Client: The target is a DUF1858 domain-containing protein from Azeevirinae.

Target sequence: MAEARIIHTTAEELRAKREELLREHPKLADVDPTEFCCSGCVAHDVAEVYGFEALDAWEALQEIEFLLGGS

Starting antibody Fv: VH: QVQLQESGPGLVKPSETLSLTCTVSGGSMNIDYVYWGWIRQPPGKGLEWIGSISASGTAYYNPSLKSRVTISVDTSKNQFSLKMNSMTAADTAVYYCARIYRLIKPTRPPRISLTLRYWGQGTLVTVSS VL: QSALTQPPSVSGAPGQRVAISCTGSSAYINPRTSVHWYQQLPRTAPKLLIYGNDLRASGVPDRFSGSQSGTSASLVITGLQPEDEADYFCQSNDSRGRVVVFGTGTKVTVL

Predicted structure:
């Protein structure tokens, strides 16, 4: 188990994964979740405008932002 | 990338309890617009939703089955489960687990949809003595 | 009784157009809900085909289209192909997003 290593290496890995996801789905950089009433509303907009693959990437991006901004 | 796999016994005796588990891989279970569902399909027949559960434990059930169904979730194991009491031959079916998206279009009034995007492969459960 | 009714079967020759109706009540097909469609090939799980009444899932050919009007929805397949032979289910929910309802299912046969 590498909890401490995960926290430090995970931040570098998380930023790299974020860059990869945004390279694959560049329009997601323009999505501002604070402009929506809820996460289900943002998710609907992403799925409707960009499709479900983009929604998968959006989920991963939200998890990354939480981990990088949390604690 | 998200994958779901049903596991459990393929044969259940009448009056006994069915217990199935769905293991989720390739994604988090704790997403607040996602529900985890069970659906069944008797051989040669249509699809019947059994119930759904959120990662926080909020559950909804098909009213016709609610009295004998319990769905539970264990996010630490990436699993959710189905228990169905008092099984009869009419309960013989393929049982599927699914990842359900609760999406909200912010119109006035809002438009809410439940979309079953990811399905398990299904497991046949036969009720026979 | 099923909440959403579909014809049991429809058929067409290759290249033809078939349409599948999904008739519900205002409880399940209304402006506060959306109809989705699933394709089920033999011995496989259903696959999302159309969502949000008329949006194609990834990889779904544009010969598939969906629509909704009143308390009914429709799936149309143009240019029918042999691989389109499958069962098709419509699906909706209640207006509060608590329960899922499926249509009765339609077998599409390619002649």
């Amino acid at each position: 188990m590498a909890e401490a290593r995960i926290i430090h290496t995970t931040a570098e890995e998380l930023r790299a994964k974020r860059e990869e996801l945004l390279r694959e789905h560049p329009k997601l950089a323009d999505v501002d979740p604070t402009e929506f009433c809820c996460s289900g509303c943002v998710a609907h907009d992403v799925a409707e405008v960009y499709g479900f693959e983009a929604l998968d990437a959006w989920e991963a991006l939200q998890e990354i932002e939480f981990l990088l901004g949390g604690s | 990338q998200v994958q779901l796999q049903e596991s459990g016994p393929g044969l259940v005796k009448p009056s006994e309890t069915l217990s199935l588990t769905c293991t989720v891989s390739g994604g988090s279970m704790n997403i607040d617009y996602v529900y985890w569902g069970w659906i069944r399909q008797p051989p040669g027949k249509g699809l019947e939703w059994i119930g759904s559960i959120s990662a926080s434990g909020t559950a909804y059930y098909n009213p016709s089955l609610k009295s004998r169904v319990t769905i539970s979730v264990d996010t630490s194991k990436n699993q959710f489960s189905l228990k169905m009491n008092s099984m009869t031959a009419a309960d013989t079916a393929v049982y599927y687990c699914a990842r359900i998206y609760r999406l909200i279009k912010p119109t006035r009034p809002p438009r809410i949809s439940l979309t079953l995007r990811y399905w398990g492969q299904g497991t046949l459960v036969t009720v026979s003595s | 009784q099923s909440a959403l009714t579909q014809p049991p079967s429809v058929s067409g020759a290759p290249g033809q157009r078939v349409a599948i109706s999904c008739t519900g009540s205002s409880a399940y097909i209304n402006p506060r809900t959306s109809v989705h469609w699933y394709q089920q090939l033999p011995r496989t799980a259903p696959k999302l085909l159309i969502y949000g009444n008329d949006l194609r899932a990834s990889g779904v050919p544009d010969r598939f289209s969906g629509s909704q009007s009143g308390t009914s929805a429709s799936l149309v397949i143009t240019g029918l192909q042999p691989e389109d032979e499958a069962d098709y289910f419509c699906q909706s929910n209640d207006s509060r997003g608590r329960v899922v309802v499926f249509g009765t299912g339609t077998k599409v046969t390619v002649l």

Consultant: All structures and binding outcomes here are computational predictions, not measurements.

Client: Numbering each chain sequentially, how do VH tyrosine 118 to leucine and VL tyrosine 51 to phenylalanine together affect the favourability of binding?

Consultant: It is predicted to stay about the same. VH Tyr118, in CDR-H3, packs and hydrogen-bonds against target Asp56, while leucine makes no lasting contact. At VL framework position 51, phenylalanine still lies against target Ala47 and Phe52 but cannot hydrogen-bond to the Ala47 backbone. Neither hydroxyl seems essential, and the parent sequence stays.

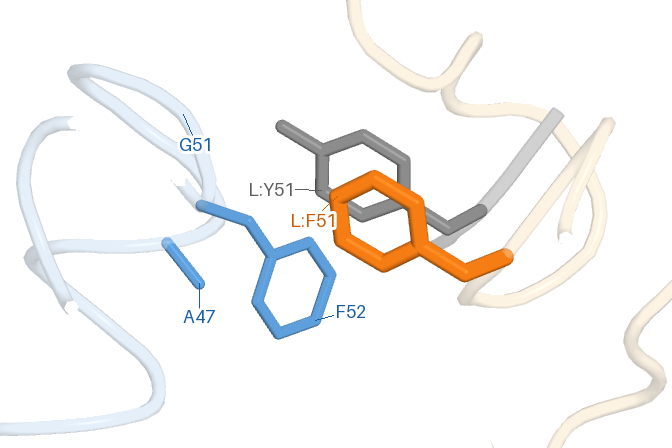
VL tyrosine 51 to phenylalanine, with the old side chain gray, the new one orange, and target Ala47, Gly51 and Phe52 blue. Only one of the repeated predictions is pictured each time, with dashes for its possible hydrogen bonds; only those that persist from model to model count as bonds in the text.

Client: Would VH threonine 115 to isoleucine with VL arginine 96 to serine be a gain or a loss?

Consultant: A predicted gain, and both enter the parent sequence. VH position 115, in CDR-H3, touches target Phe52 before and after, and nonpolar isoleucine plausibly suits that ring better. VL position 96, in CDR-L3, has no stable target contact either way. Since they change together, neither can take the credit alone.

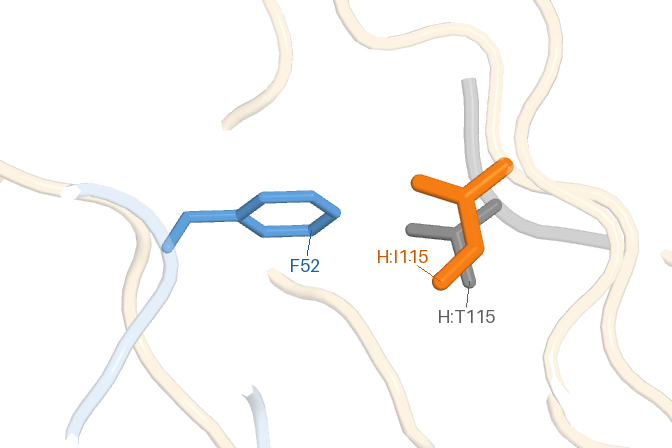
VH threonine 115 to isoleucine, beside target Phe52.

Client: Is binding lower or higher after VH leucine 103 to isoleucine?

Consultant: Much lower, by prediction, so leucine stays. VH Leu103, in CDR-H3, nestles against target Ala43, His44 and Leu55, whereas the isoleucine variant cannot be placed reliably on the target. Both residues are hydrophobic, so shape may matter: isoleucine branches closer to the backbone.

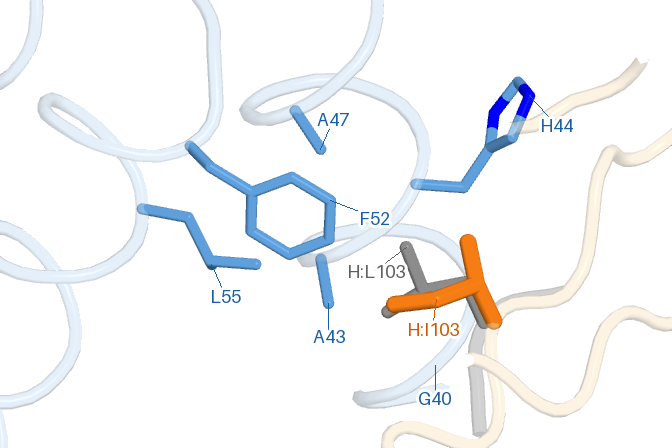
VH leucine 103 to isoleucine, near target Ala43, His44 and Leu55.

Client: Would you class binding as increased, decreased or unchanged by VH leucine 103 to serine?

Consultant: Sharply decreased in the prediction, again with no trustworthy binding arrangement. Small, polar serine probably cannot fill the space leucine occupies against target Ala43, His44 and Leu55. The parent sequence stands.

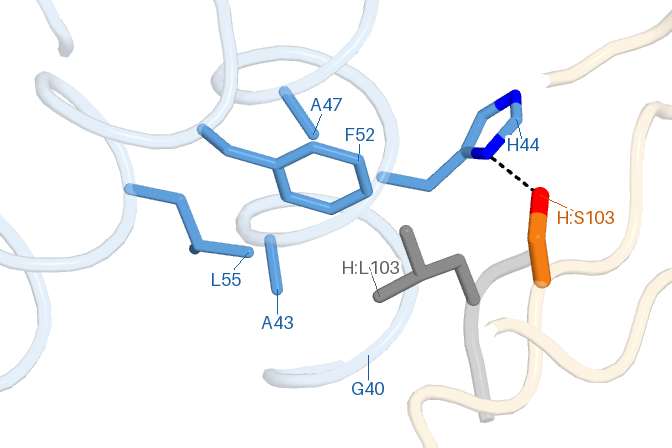
VH leucine 103 to serine, near target Ala43, His44 and Leu55.

Client: Suppose someone swaps in VH tyrosine 118 to asparagine. Is that an upgrade?

Consultant: No, a predicted downgrade, so tyrosine remains. The hydrogen bond to target Asp56 disappears, and asparagine finds no regular partner. Leucine also loses that bond without an overall penalty, though alongside another mutation, so the bond alone may not explain this. Nonpolar bulk could be useful here.

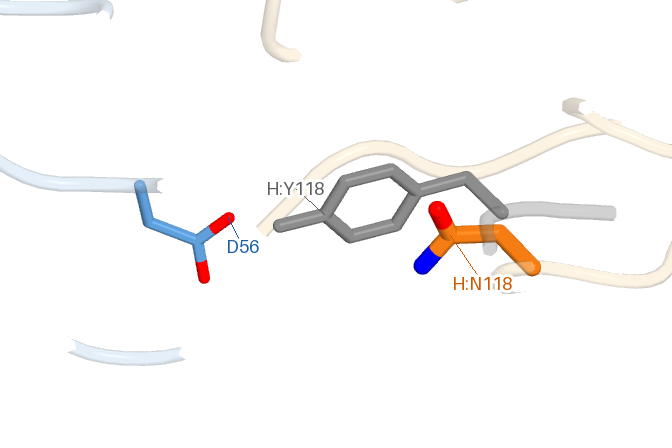
VH tyrosine 118 to asparagine, beside target Asp56.

Client: What does VL tyrosine 51 to tryptophan do to the favourability of binding?

Consultant: It goes up greatly in the prediction, and tryptophan joins the parent sequence. It gives up the hydrogen bond to the target's Ala47 backbone, but keeps the packing on Ala47 and Phe52 and extends it to His44 and Glu48. The broader ring probably covers this helical surface better. Elsewhere, VH Tyr101 gains a hydrogen bond to target Asp56, while VL Ser58 stops packing on target Glu53.

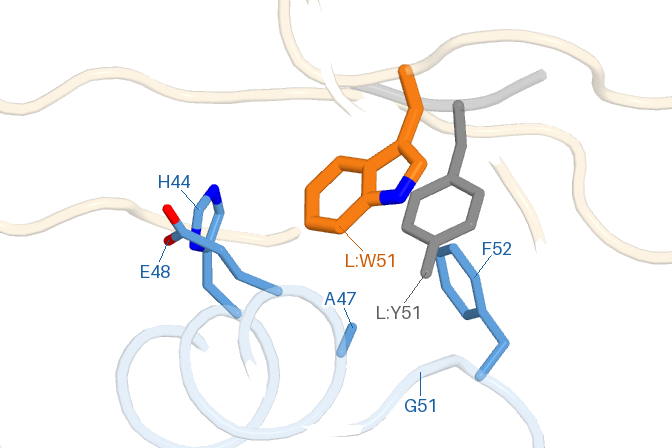
VL tyrosine 51 to tryptophan, with target His44, Ala47, Glu48 and Phe52.

Client: Is VH alanine 59 to threonine with VL tryptophan 51 to tyrosine a gain or a loss?

Consultant: A large predicted loss, and neither is kept. VH position 59, in CDR-H2, has no consistent target contact either way. VL Tyr51 regains its hydrogen bond to target Ala47 but loses the reach to His44 and Glu48. Links from VH Tyr101 to target Asp56, and from VH Arg117 and VL Ser58 to target Glu53, also go. Removing tryptophan is the likely cause, given its benefit alone.

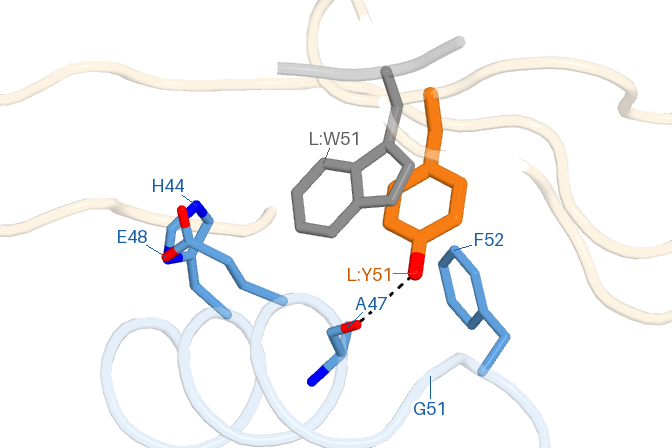
VL tryptophan 51 to tyrosine, with target His44, Ala47, Glu48 and Phe52.

Client: Does VH arginine 99 to threonine leave binding lower or higher?

Consultant: Neither; predicted binding is essentially the same, so arginine stays. This CDR-H3 residue forms a salt bridge with target Glu59 that threonine cannot replace. VH Tyr33, Tyr101 and Arg117 also lose contacts with target Leu55, Asp56 and Glu53, respectively. The contacts don't explain why this costs so little.

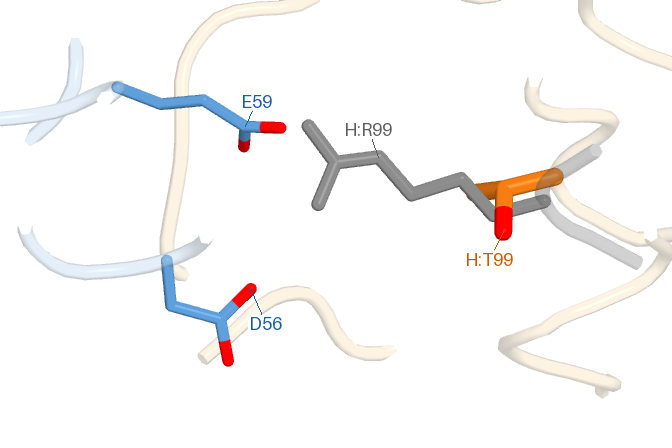
VH arginine 99 to threonine, near target Asp56 and Glu59.

Client: How would you classify the effect of VL tryptophan 51 to arginine?

Consultant: Predicted binding is greatly decreased, and tryptophan stays. Arginine behaves like tyrosine, hydrogen-bonding to the target's Ala47 backbone and touching Ala47 and Phe52 without covering His44 or Glu48. VH Tyr101, VH Arg117 and VL Leu55 lose contacts with target Asp56, Glu53 and Glu48, respectively. Length and positive charge seem a poor substitute for a broad ring.

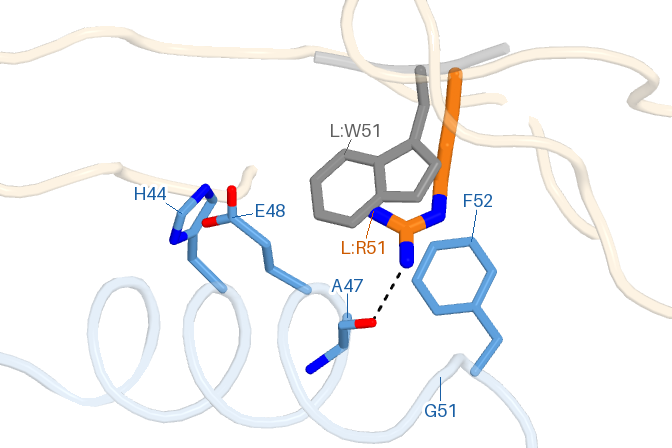
VL tryptophan 51 to arginine, with target His44, Ala47, Glu48 and Phe52.

Client: Would VH glycine 27 to serine be an upgrade?

Consultant: No, more of a wash in the prediction, so glycine remains. It makes no sustained target contact from CDR-H1, and serine only grazes target Glu59. VH Asp32 loses its hydrogen bond to target Ser39, apparently at little cost.

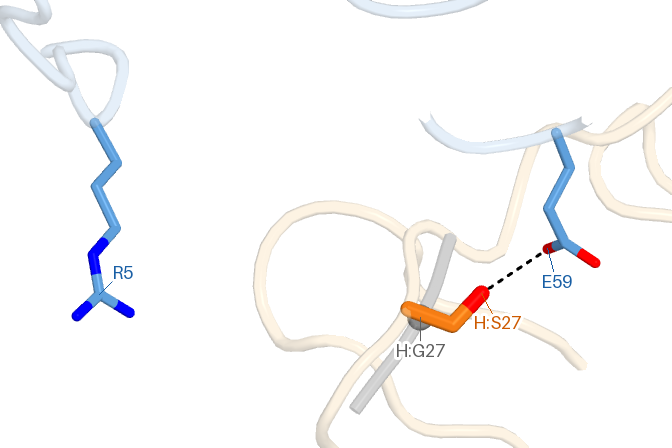
VH glycine 27 to serine, near target Arg5 and Glu59.

Client: How does the favourability of binding respond to VH isoleucine 104 to threonine with VL tryptophan 51 to tyrosine?

Consultant: It is predicted to fall steeply, so both are dropped. In CDR-H3, VH Thr104 keeps isoleucine's backbone hydrogen bond with target Gly40 and its packing on Cys41. VL Tyr51 again trades coverage of target His44 and Glu48 for the Ala47 hydrogen bond. VH Tyr33, VH Tyr101 and VL Ser58 also lose contacts. Losing tryptophan could account for the fall, leaving threonine's own effect unknown.

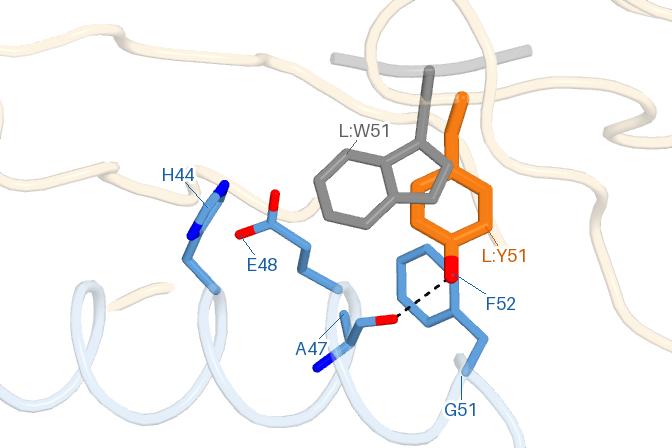
VL tryptophan 51 to tyrosine, beside target His44, Ala47, Glu48 and Phe52.

Client: Would VH leucine 103 to proline be a gain or a loss?

Consultant: A heavy predicted loss, so leucine is retained. In this parent sequence it touches target Ala43, His44 and Phe52, while proline reaches only His44. Proline is shorter and constrains the backbone. Together with isoleucine and serine, it suggests that this site needs leucine's particular reach and shape.

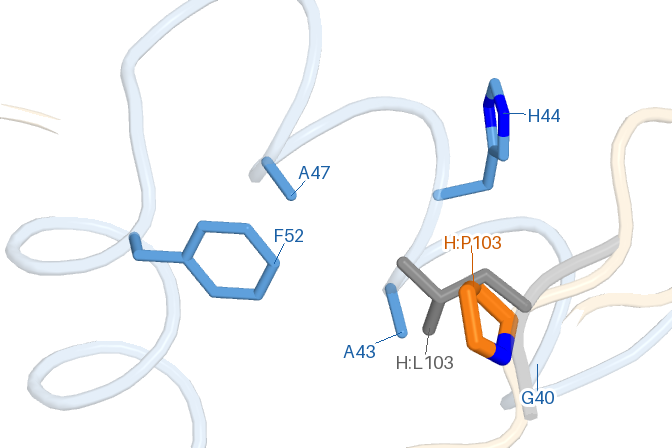
VH leucine 103 to proline, near target Ala43, His44 and Phe52.

Client: Is binding lower or higher after VH serine 28 to asparagine and VH asparagine 30 to serine?

Consultant: Predicted binding is about level, and the parent sequence stands. In CDR-H1, VH Ser28 skims target Met1, Arg5 and Glu63, while asparagine settles against Glu63. Serine at VH position 30 loses a faint contact with target Met1. These positions seem peripheral.

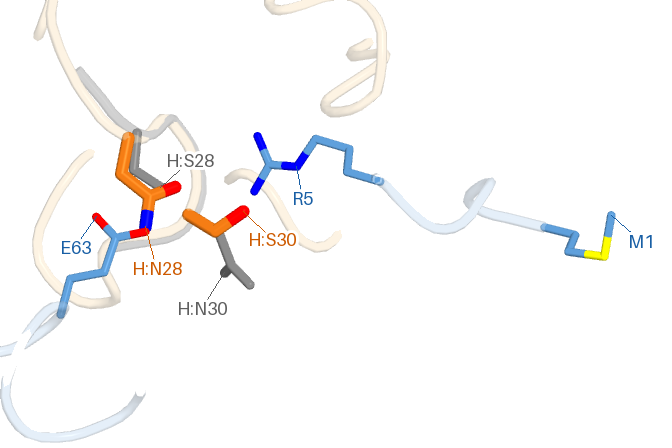
VH serine 28 to asparagine and asparagine 30 to serine, near target Met1, Arg5 and Glu63.

Client: Is binding increased, decreased or unchanged by VH tyrosine 101 to arginine?

Consultant: Increased, by prediction, and arginine enters the parent sequence. In CDR-H3, tyrosine packs on target Phe52 and Leu55 and hydrogen-bonds to Asp56 and Glu59. Arginine keeps the Leu55 contact and forms salt bridges with both acids. That charge pairing seems to outweigh losing the Phe52 contact, along with VH Tyr33's packing on target Leu55.

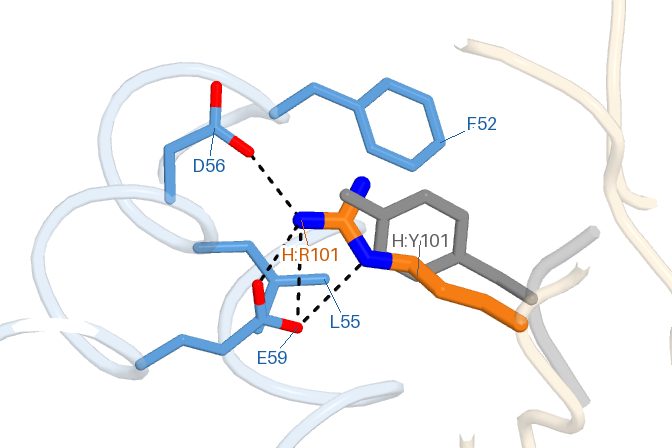
VH tyrosine 101 to arginine, with target Phe52, Leu55, Asp56 and Glu59.

Client: Suppose someone combines VH arginine 101 to glutamate with VL tryptophan 51 to tyrosine. Is that an upgrade?

Consultant: No, a severe predicted downgrade, with no dependable placement on the target, and neither is kept. Glutamate would put negative charge beside target Asp56 and Glu59, where arginine forms salt bridges, and tyrosine removes the broad ring covering target His44 and Glu48. Both could hurt, but their shares cannot be separated.

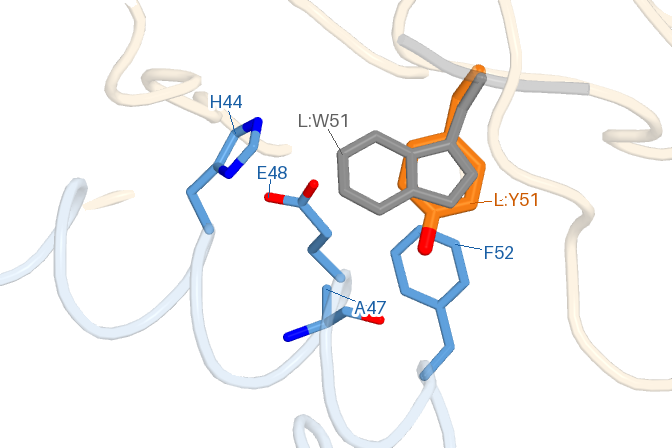
VL tryptophan 51 to tyrosine, laid onto the parent sequence's pose, with target His44, Ala47, Glu48 and Phe52.

Client: Which design comes out best?

Consultant: The one carrying VH Arg101 and Ile115 with VL Trp51 and Ser96. It has a confidently modelled interface and far better predicted binding than the start.

Its sequence: VH: QVQLQESGPGLVKPSETLSLTCTVSGGSMNIDYVYWGWIRQPPGKGLEWIGSISASGTAYYNPSLKSRVTISVDTSKNQFSLKMNSMTAADTAVYYCARIRRLIKPTRPPRISLILRYWGQGTLVTVSS VL: QSALTQPPSVSGAPGQRVAISCTGSSAYINPRTSVHWYQQLPRTAPKLLIWGNDLRASGVPDRFSGSQSGTSASLVITGLQPEDEADYFCQSNDSSGRVVVFGTGTKVTVL

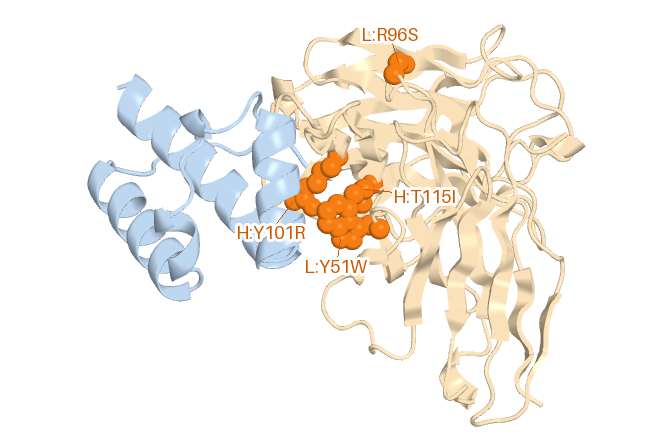
The whole final complex, with the target pale blue, the binder pale orange and the side chains that differ from the start as orange spheres.

Client: What does this target want from a binder?

Consultant: The predictions favor close packing on its helices, with positive charge facing its acids. The clearest preferences are tryptophan at VL 51, spanning target His44, Ala47, Glu48 and Phe52; leucine at VH 103, against target Ala43 and His44; and arginine at VH 101, bridging target Asp56 and Glu59. Isoleucine at VH 115 appears to suit target Phe52, though its benefit is never isolated. VH Tyr33, Ile104, Lys105 and Arg117 add contacts whose individual worth is untested, while VH Arg99 and the CDR-H1 positions tried look more forgiving.

The predictions argue against tyrosine or arginine at VL 51, isoleucine, serine or proline at VH 103, asparagine at VH 118, and probably negative charge at VH 101.